The site on this DUF1877 family protein from Bacillales mixes acidic side chains with hydrophobic patches and exposed backbone. A binder has to cover the nonpolar surface while compensating the polar groups it separates from water. The candidate here is a helical minibinder of 87 residues.

Target sequence: MGMLGQYVMVDEDTLERMMEMDGSELMNTLEKLIEGGSEYYDIDKLWEELHLALTGVSASEPIEGDPLSEAVVVVHVFEVEEEDGFFACTEQDELEDIIAAMQQVDFDQLKTDGVAEELRAALKVEFAGLLDFYGKALAGGKHVIFSVA

Starting binder: RRLNRGPDDEGEGGITRAERLRRVLRFMFEEGPHRPRERRAHFRRRRIRRLRRRAARLQRQYAAETDEATRRTLAAMYADVMAALAA

The predicted pose of the binder on its target:
Amino acid sequence: MGMLGQYVMVDEDTLERMMEMDGSELMNTLEKLIEGGSEYYDIDKLWEELHLALTGVSASEPIEGDPLSEAVVVVHVFEVEEEDGFFACTEQDELEDIIAAMQQVDFDQLKTDGVAEELRAALKVEFAGLLDFYGKALAGGKHVIFSVA
Amino acid sequence: RRLNRGPDDEGEGGITRAERLRRVLRFMFEEGPHRPRERRAHFRRRRIRRLRRRAARLQRQYAAETDEATRRTLAAMYADVMAALAA
């Protein structure tokens, strides 16, 4: 059973409040934001495969400071109980470097040996979608919360 | 960032992103099938919400997409989400 990844845009005031929350409060906040119309991107289980395609390593081994690793599993972790899930944040001033790195990727040239063509095509869709999502977050001055639950 | 209600004593030493992600993945893998029925129902409801949102996003991408190969990929991805929702 794979775990589902989700990205949500949040403003500065919301991020500041989220830093004080526990995991159930974080999840409730993200749901309320989405219900209220906040931009989000549900990437399903594909975040793990996308990380592998972009970086060559498992998402369980994220690469500190690598903007392609950070594109998928983001930058700063929230300190919450593991039973509540994984929550992390990329701040809006970190998005430019991540976007620039993503824009340099030629997805058709990635070495994805052993990946089925259908999965590779799906990963290309998700990569483009995530890049577009990050572009909107940067233009909107938003932070991005990544959650796996 | 360390102001959540967690009573952890590690403080500034902080768990790395990699270690936190590994702990969450291990916990969910080991606990998921053995969880009480109420917690399994909670996780299933959350999964359904996320899958429905993904299905809606894929439909929007399909409607906006003009490249036929990409449209076929989006349709296949949508079918996979619908199959997961039916399970």

Nothing here is measured: all structures and effects on binding are computed predictions. Each design makes one substitution in the working design, the best binder so far, and only a predicted improvement is carried forward.

## Design 1: F27Y

Binder Phe27, in helix 1, rests against target Glu82 and Glu83. With F27Y in place, the binder is predicted to hold the target as before. Tyrosine meets the same glutamates, so its hydroxyl seems to add little. Phe27 stays.

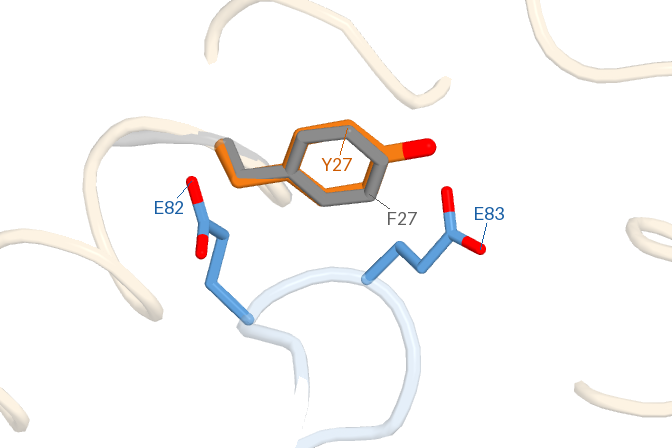
F27Y beside target Glu82 and Glu83, with the old side chain gray, the new one orange and target residues blue. Each close-up shows one of several predicted models, with close polar atoms joined by dashes; the description keeps to bonds found in a majority of the models.

## Design 2: E10Q

Binder Glu10, in a loop, only grazes target Glu79. The complex with the E10Q variant is modelled to be about as tight as with the working design. Gln10 has no lasting partner, while binder Leu3 picks up target Cys89. The charge at position 10 probably matters little.

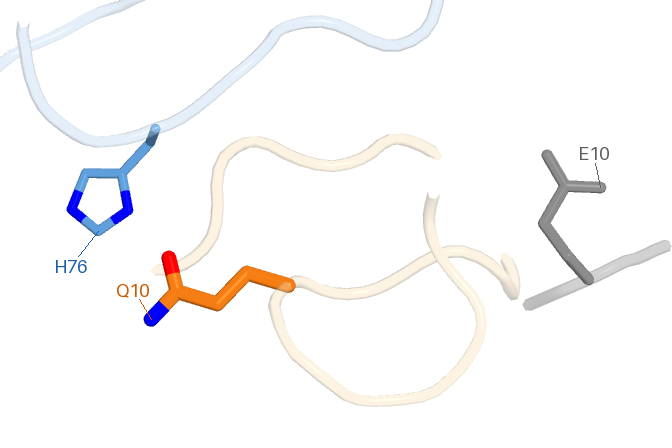
E10Q with target His76, the old binder overlaid on the new pose.

## Design 3: A18R

Binder Ala18, in helix 1, touches target Pro62. In terms of predicted binding, A18R is neither a gain nor a loss. Arginine keeps Pro62 and reaches target Glu61 without forming a salt bridge, which may be why its charge earns nothing.

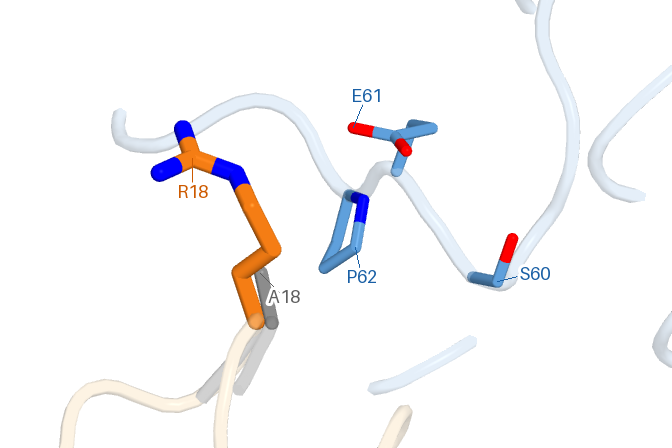
A18R with target Ser60, Glu61 and Pro62.

## Design 4: R57M

Binder Arg57, in helix 2, lies against target Tyr41, hydrogen-bonds to it and to the Asp42 backbone, and forms a salt bridge with Glu126. The complex bearing R57M is predicted to be tighter, and the substitution is carried forward.

Methionine trades those polar bonds for packing against Tyr41 and Asp42. Binder Arg53 gains a backbone hydrogen bond to target Tyr40, and binder Arg54 settles against Asp42. A flexible, uncharged side chain may let this arginine-rich helix seat better on the target strand.

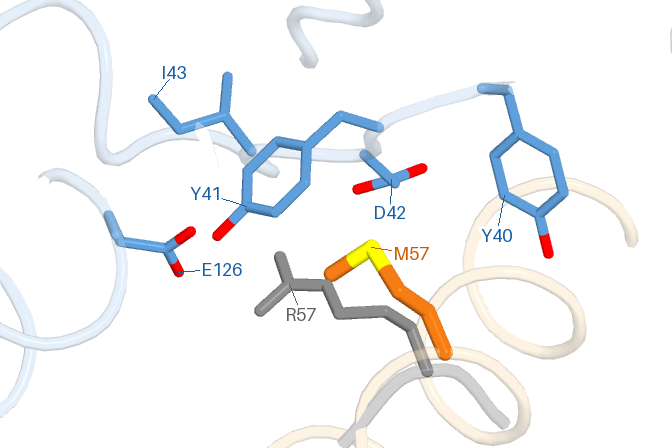
R57M with target Tyr40, Tyr41, Asp42 and Glu126.

## Design 5: R54H

Binder Arg54, in helix 2, hydrogen-bonds to the backbone of target Asp42, lies against Asp42 and Asp44, and pairs with Glu126. The R54H variant is predicted to bind far less tightly than the working design. No reliable placement emerges, so its contacts cannot be read. Histidine, shorter and mostly neutral, probably cannot serve this acidic cluster.

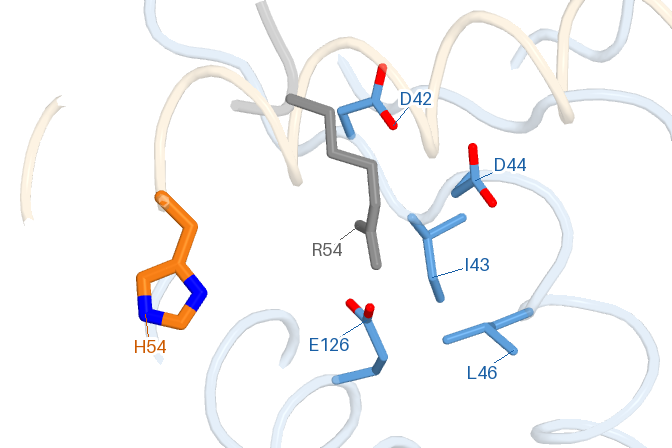
R54H placed on the earlier pose, with target Asp42, Asp44 and Glu126.

## Design 6: V24F

Binder Val24, in helix 1, contacts target Glu82, Gly85 and Phe86. V24F appears to improve modelled binding and joins the working design. The ring gives up Glu82, keeps Gly85 and Phe86, and extends to target Met3 and Val148, plausibly filling hydrophobic space beyond valine's reach. Elsewhere, binder Arg17 gains hydrogen bonds to target Ile63 and Ser69, and binder Arg50 to the backbone of target Ser147.

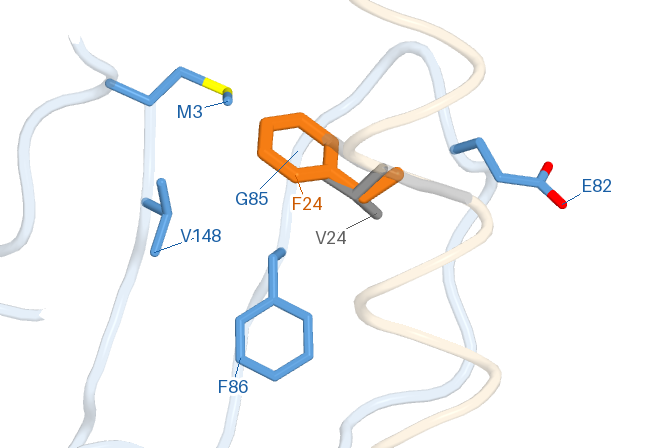
V24F with target Met3, Gly85, Phe86 and Val148.

## Design 7: M57F

Binder Met57 lies against target Tyr41 and Asp42. Once M57F is made, the binder is expected to hold the target far more loosely. Phenylalanine keeps only Tyr41. Binder Arg54 gains a salt bridge to target Asp44, but binder Arg50 loses its hydrogen bonds to target Ser147. The rigid ring may disturb how the helix sits, so Met57 stays.

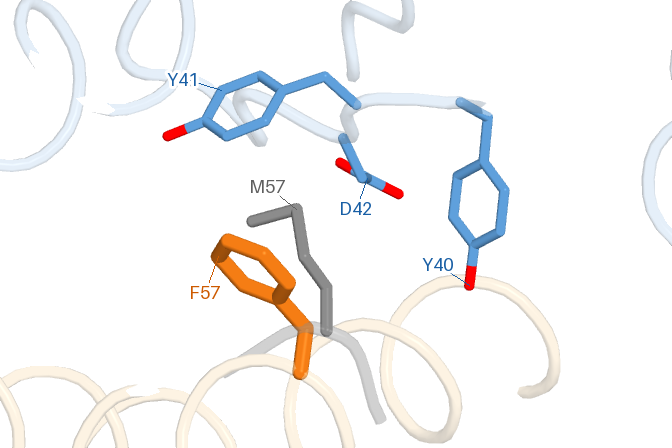
M57F with target Tyr40, Tyr41 and Asp42.

## Design 8: R47K

Binder Arg47, in helix 2, touches target Leu4 and hydrogen-bonds to the Gly2 backbone. The R47K complex is computed to be about as tight as that of the working design. Lysine keeps Leu4 and drops the hydrogen bond, while binder Arg20 gains bonds to the backbone of target Glu81 and Gly85. The Gly2 bond seems dispensable or offset.

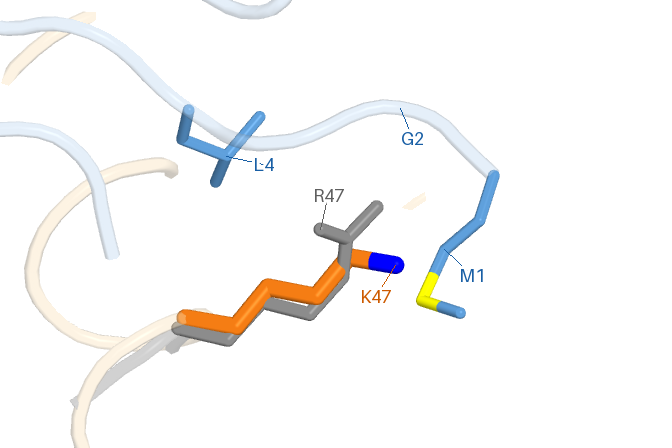
R47K with target Met1, Gly2 and Leu4.

## Design 9: R5L

Binder Arg5, in the N-terminal loop, leans on target His76. For predicted binding, R5L is neither an advance nor a setback. Leucine meets target Met19 instead, suggesting that this loop can exchange one modest contact for another.

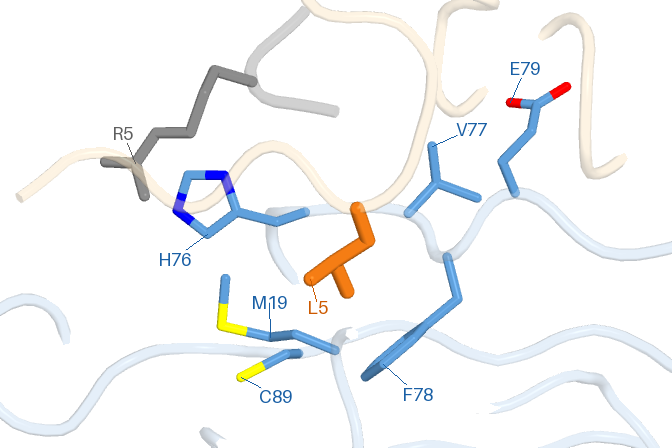
R5L with target Met19 and His76, the old binder overlaid on the new pose.

## Design 10: R54M

Binder Arg54 now forms salt bridges with target Asp42 and Glu126, alongside its backbone hydrogen bond and packing. The complex bearing R54M is predicted to be far looser, and its arrangement is too uncertain to interpret. Methionine is long and flexible but has no charge or side-chain hydrogen-bond donor. Together with the histidine result, this suggests that the position needs both reach and positive charge.

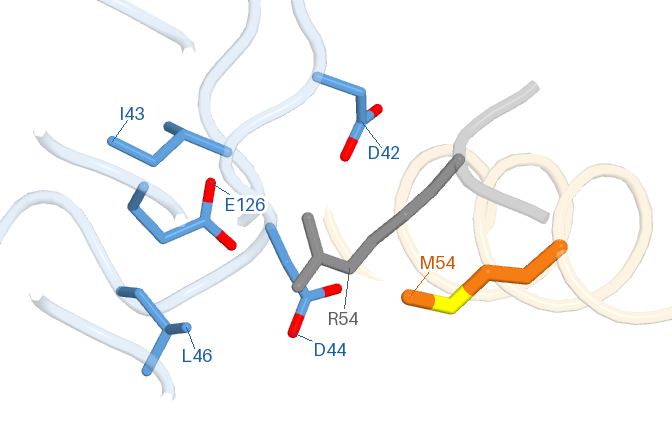
R54M placed on the earlier pose, with target Asp42, Asp44 and Glu126.

## Design 11: R1N

Binder Arg1 brushes target Met19, Glu91 and Asp93. The R1N variant is predicted to bind about as tightly as the working design. Asparagine makes only faint contact with target Met19 and Glu20, consistent with a loosely held chain end.

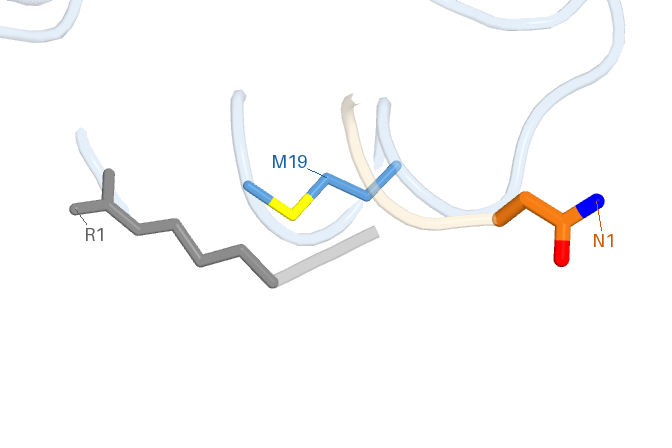
R1N with target Met19, the old binder overlaid on the new pose.

## Design 12: F24I

Binder Phe24 sits among target Met3, Gly85, Phe86 and Val148. F24I appears to impair modelled binding. Isoleucine keeps Gly85 and Phe86 but, like valine, misses Met3 and Val148. Binder Arg17 also loses its bonds to target Ile63 and Ser69. Hydrophobicity without the ring's reach seems insufficient, and Phe24 stays.

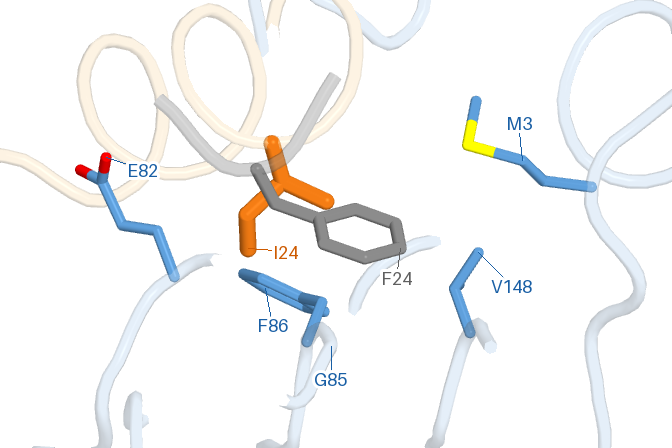
F24I with target Met3, Gly85, Phe86 and Val148.

## Design 13: R50N

Binder Arg50, in helix 2, lies along target Leu4 and Gln6, hydrogen-bonding to the Leu4 backbone and to both backbone and side chain of Ser147. With R50N in place, the binder is predicted to hold the target far more loosely.

Asparagine instead bonds to target Gln6 and touches Asp42. New contacts appear elsewhere, but binder Arg53 loses target Ile34 and Glu35. The short amide probably cannot span the backbone groups that arginine links.

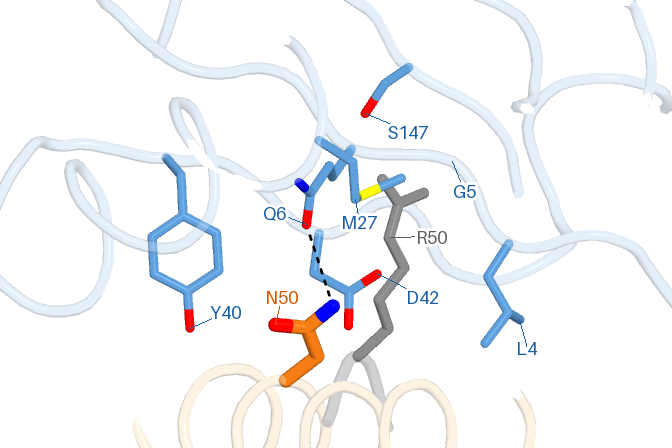
R50N with target Leu4, Gln6, Asp42 and Ser147.

## Design 14: R17L

Binder Arg17, in helix 1, contacts target Pro62, Val73 and Val74, and hydrogen-bonds to Ser69 and the backbone of Ile63 and Val74. The R17L complex is computed to be tighter, and this variant becomes the working design.

Leucine nestles among target Pro62, Val73, Val75, His76, Val77 and Phe86. This patch is largely nonpolar, so covering it without burying a charge likely outweighs the lost hydrogen bonds.

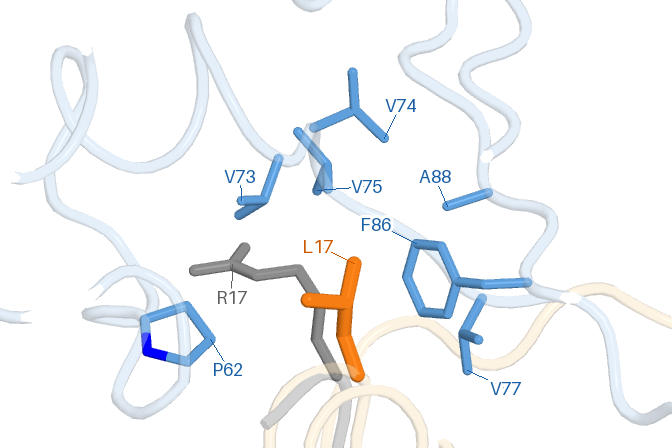
R17L with target Pro62, Val73, Val75, Val77 and Phe86.

## Design 15: M57R

Binder Met57 still rests on target Tyr41 and Asp42, and M57R restores the starting residue. In terms of predicted binding, this is a step backward. Arginine recovers its hydrogen bonds and its salt bridge with target Glu126, but the contacts that binder Arg53 and Arg54 gain in design 4 disappear. The fit of these neighbours may matter more than the polar bonds of position 57 itself.

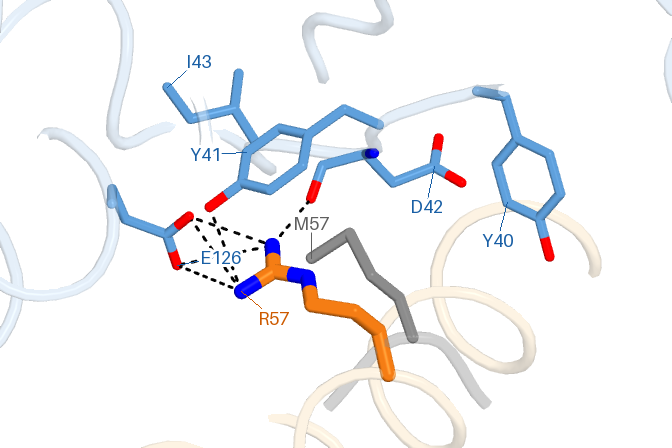
M57R with target Tyr40, Tyr41, Asp42 and Glu126.

## Design 16: R54H

Binder Arg54 engages target Asp42, Asp44 and Glu126, now in a binder carrying Phe24 and Leu17. The complex bearing R54H is expected to be looser than with the working design. The binder shifts, histidine only skims target Val125 and Glu126, and binder Arg50 loses its bond to the backbone of target Leu4. Arg54 probably helps hold helix 2 in position.

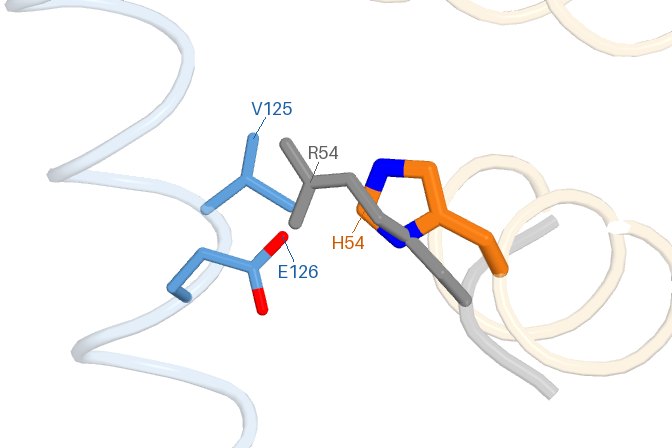
R54H with target Val125 and Glu126, the old binder overlaid on the new pose.

## Design 17: F27R

Binder Phe27 lies across target Glu82 and Glu83. The F27R variant is predicted to bind less tightly than the working design. Arginine touches the same glutamates, but the new salt bridge to Glu82 comes from binder Arg23. The contacts do not explain the loss, though tyrosine's tolerance here suggests a preference for a ring.

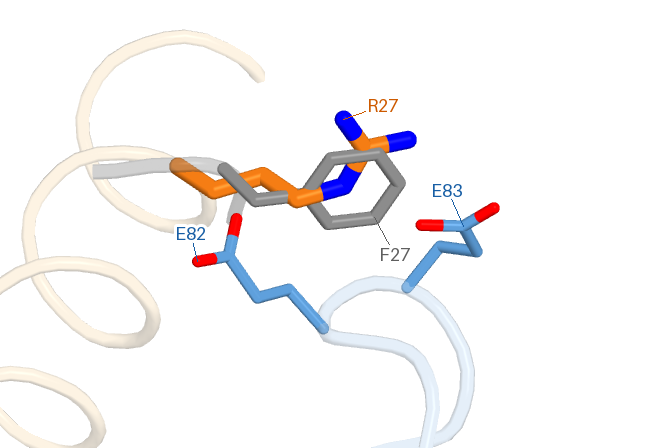
F27R with target Glu82 and Glu83.

## Design 18: R1K

Binder Arg1 now makes glancing contact with target Met19, Glu20, Met21 and Glu79. R1K appears to leave modelled binding about the same. Lysine finds no consistent partner, again suggesting that the terminal side chain contributes little.

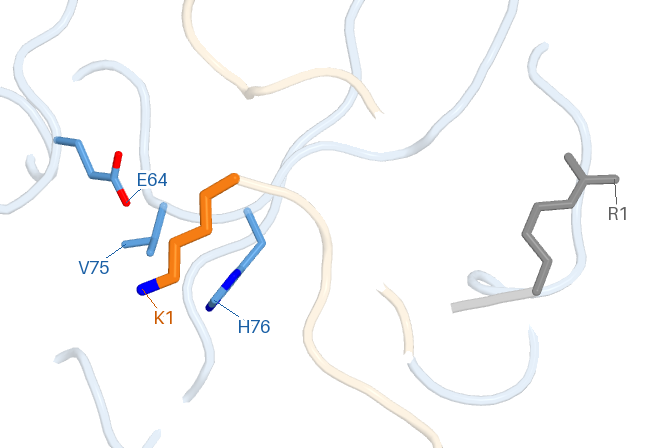
R1K with target Glu64, Val75 and His76, the old binder overlaid on the new pose.

## Design 19: R35L

Binder Arg35, in the loop between helices 1 and 2, has no stable contact with the target. Once R35L is made, the binder is predicted to hold the target more tightly, and the substitution is kept. Leucine does not engage the target either. Binder Arg20 gains a salt bridge with target Glu79, and binder Leu51 regains target Leu4. The effect may be indirect, but the contacts do not show how it arises.

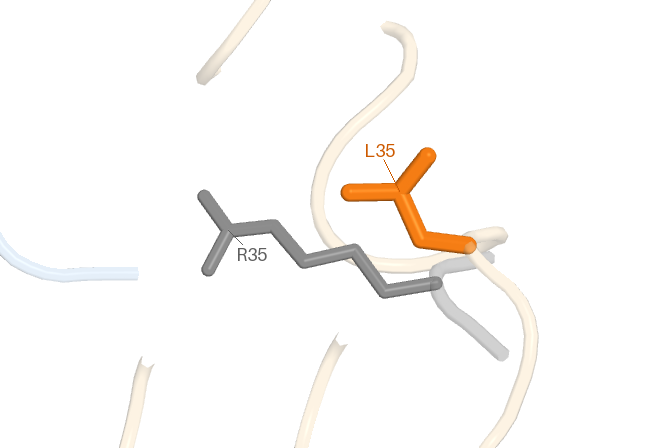
R35L, with no target residue near enough to draw.

## The final design

The best design overall carries R17L/V24F/R35L/R57M. It is predicted to bind far better than the starting binder, and its interface is modelled with confidence.

Final binder: RRLNRGPDDEGEGGITLAERLRRFLRFMFEEGPHLPRERRAHFRRRRIRRLRRRAAMLQRQYAAETDEATRRTLAAMYADVMAALAA

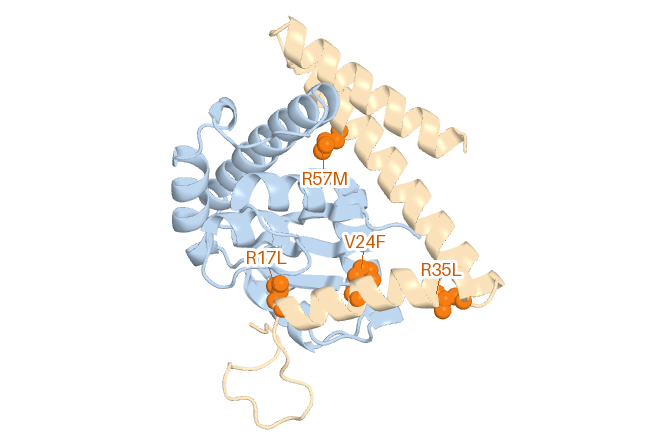
The final complex, with the target pale blue, the binder pale orange and side chains that differ from the start as orange spheres.

## What this target wants

On binder helix 1, the predictions favor nonpolar side chains of suitable size around target Phe86: leucine at 17 for the valine-rich patch, and phenylalanine at 24 to reach target Met3 and Val148. They favor an aromatic ring over arginine at 27, despite the glutamates opposite.

On helix 2, they favor arginine at 50 and 54, where it hydrogen-bonds to target backbone and, at 54, pairs with target Glu126. At 57, flexible methionine does best. Binder Leu21, Leu25, Arg53 and Met77 also line the modelled interface, but their preferences are untested. Positions 1, 5, 10, 18 and 47 tolerate the substitutions tried, and leucine at 35 is favored for reasons that remain unclear.

The predictions argue against shortening or neutralizing binder Arg50 and Arg54, against smaller branched residues at 24, against phenylalanine at 57, and against arginine at 17, 27 or 57. Acidic as this target is, they reward positive charge only at particular positions, and a salt bridge or hydrogen bond can be worth giving up for better packing.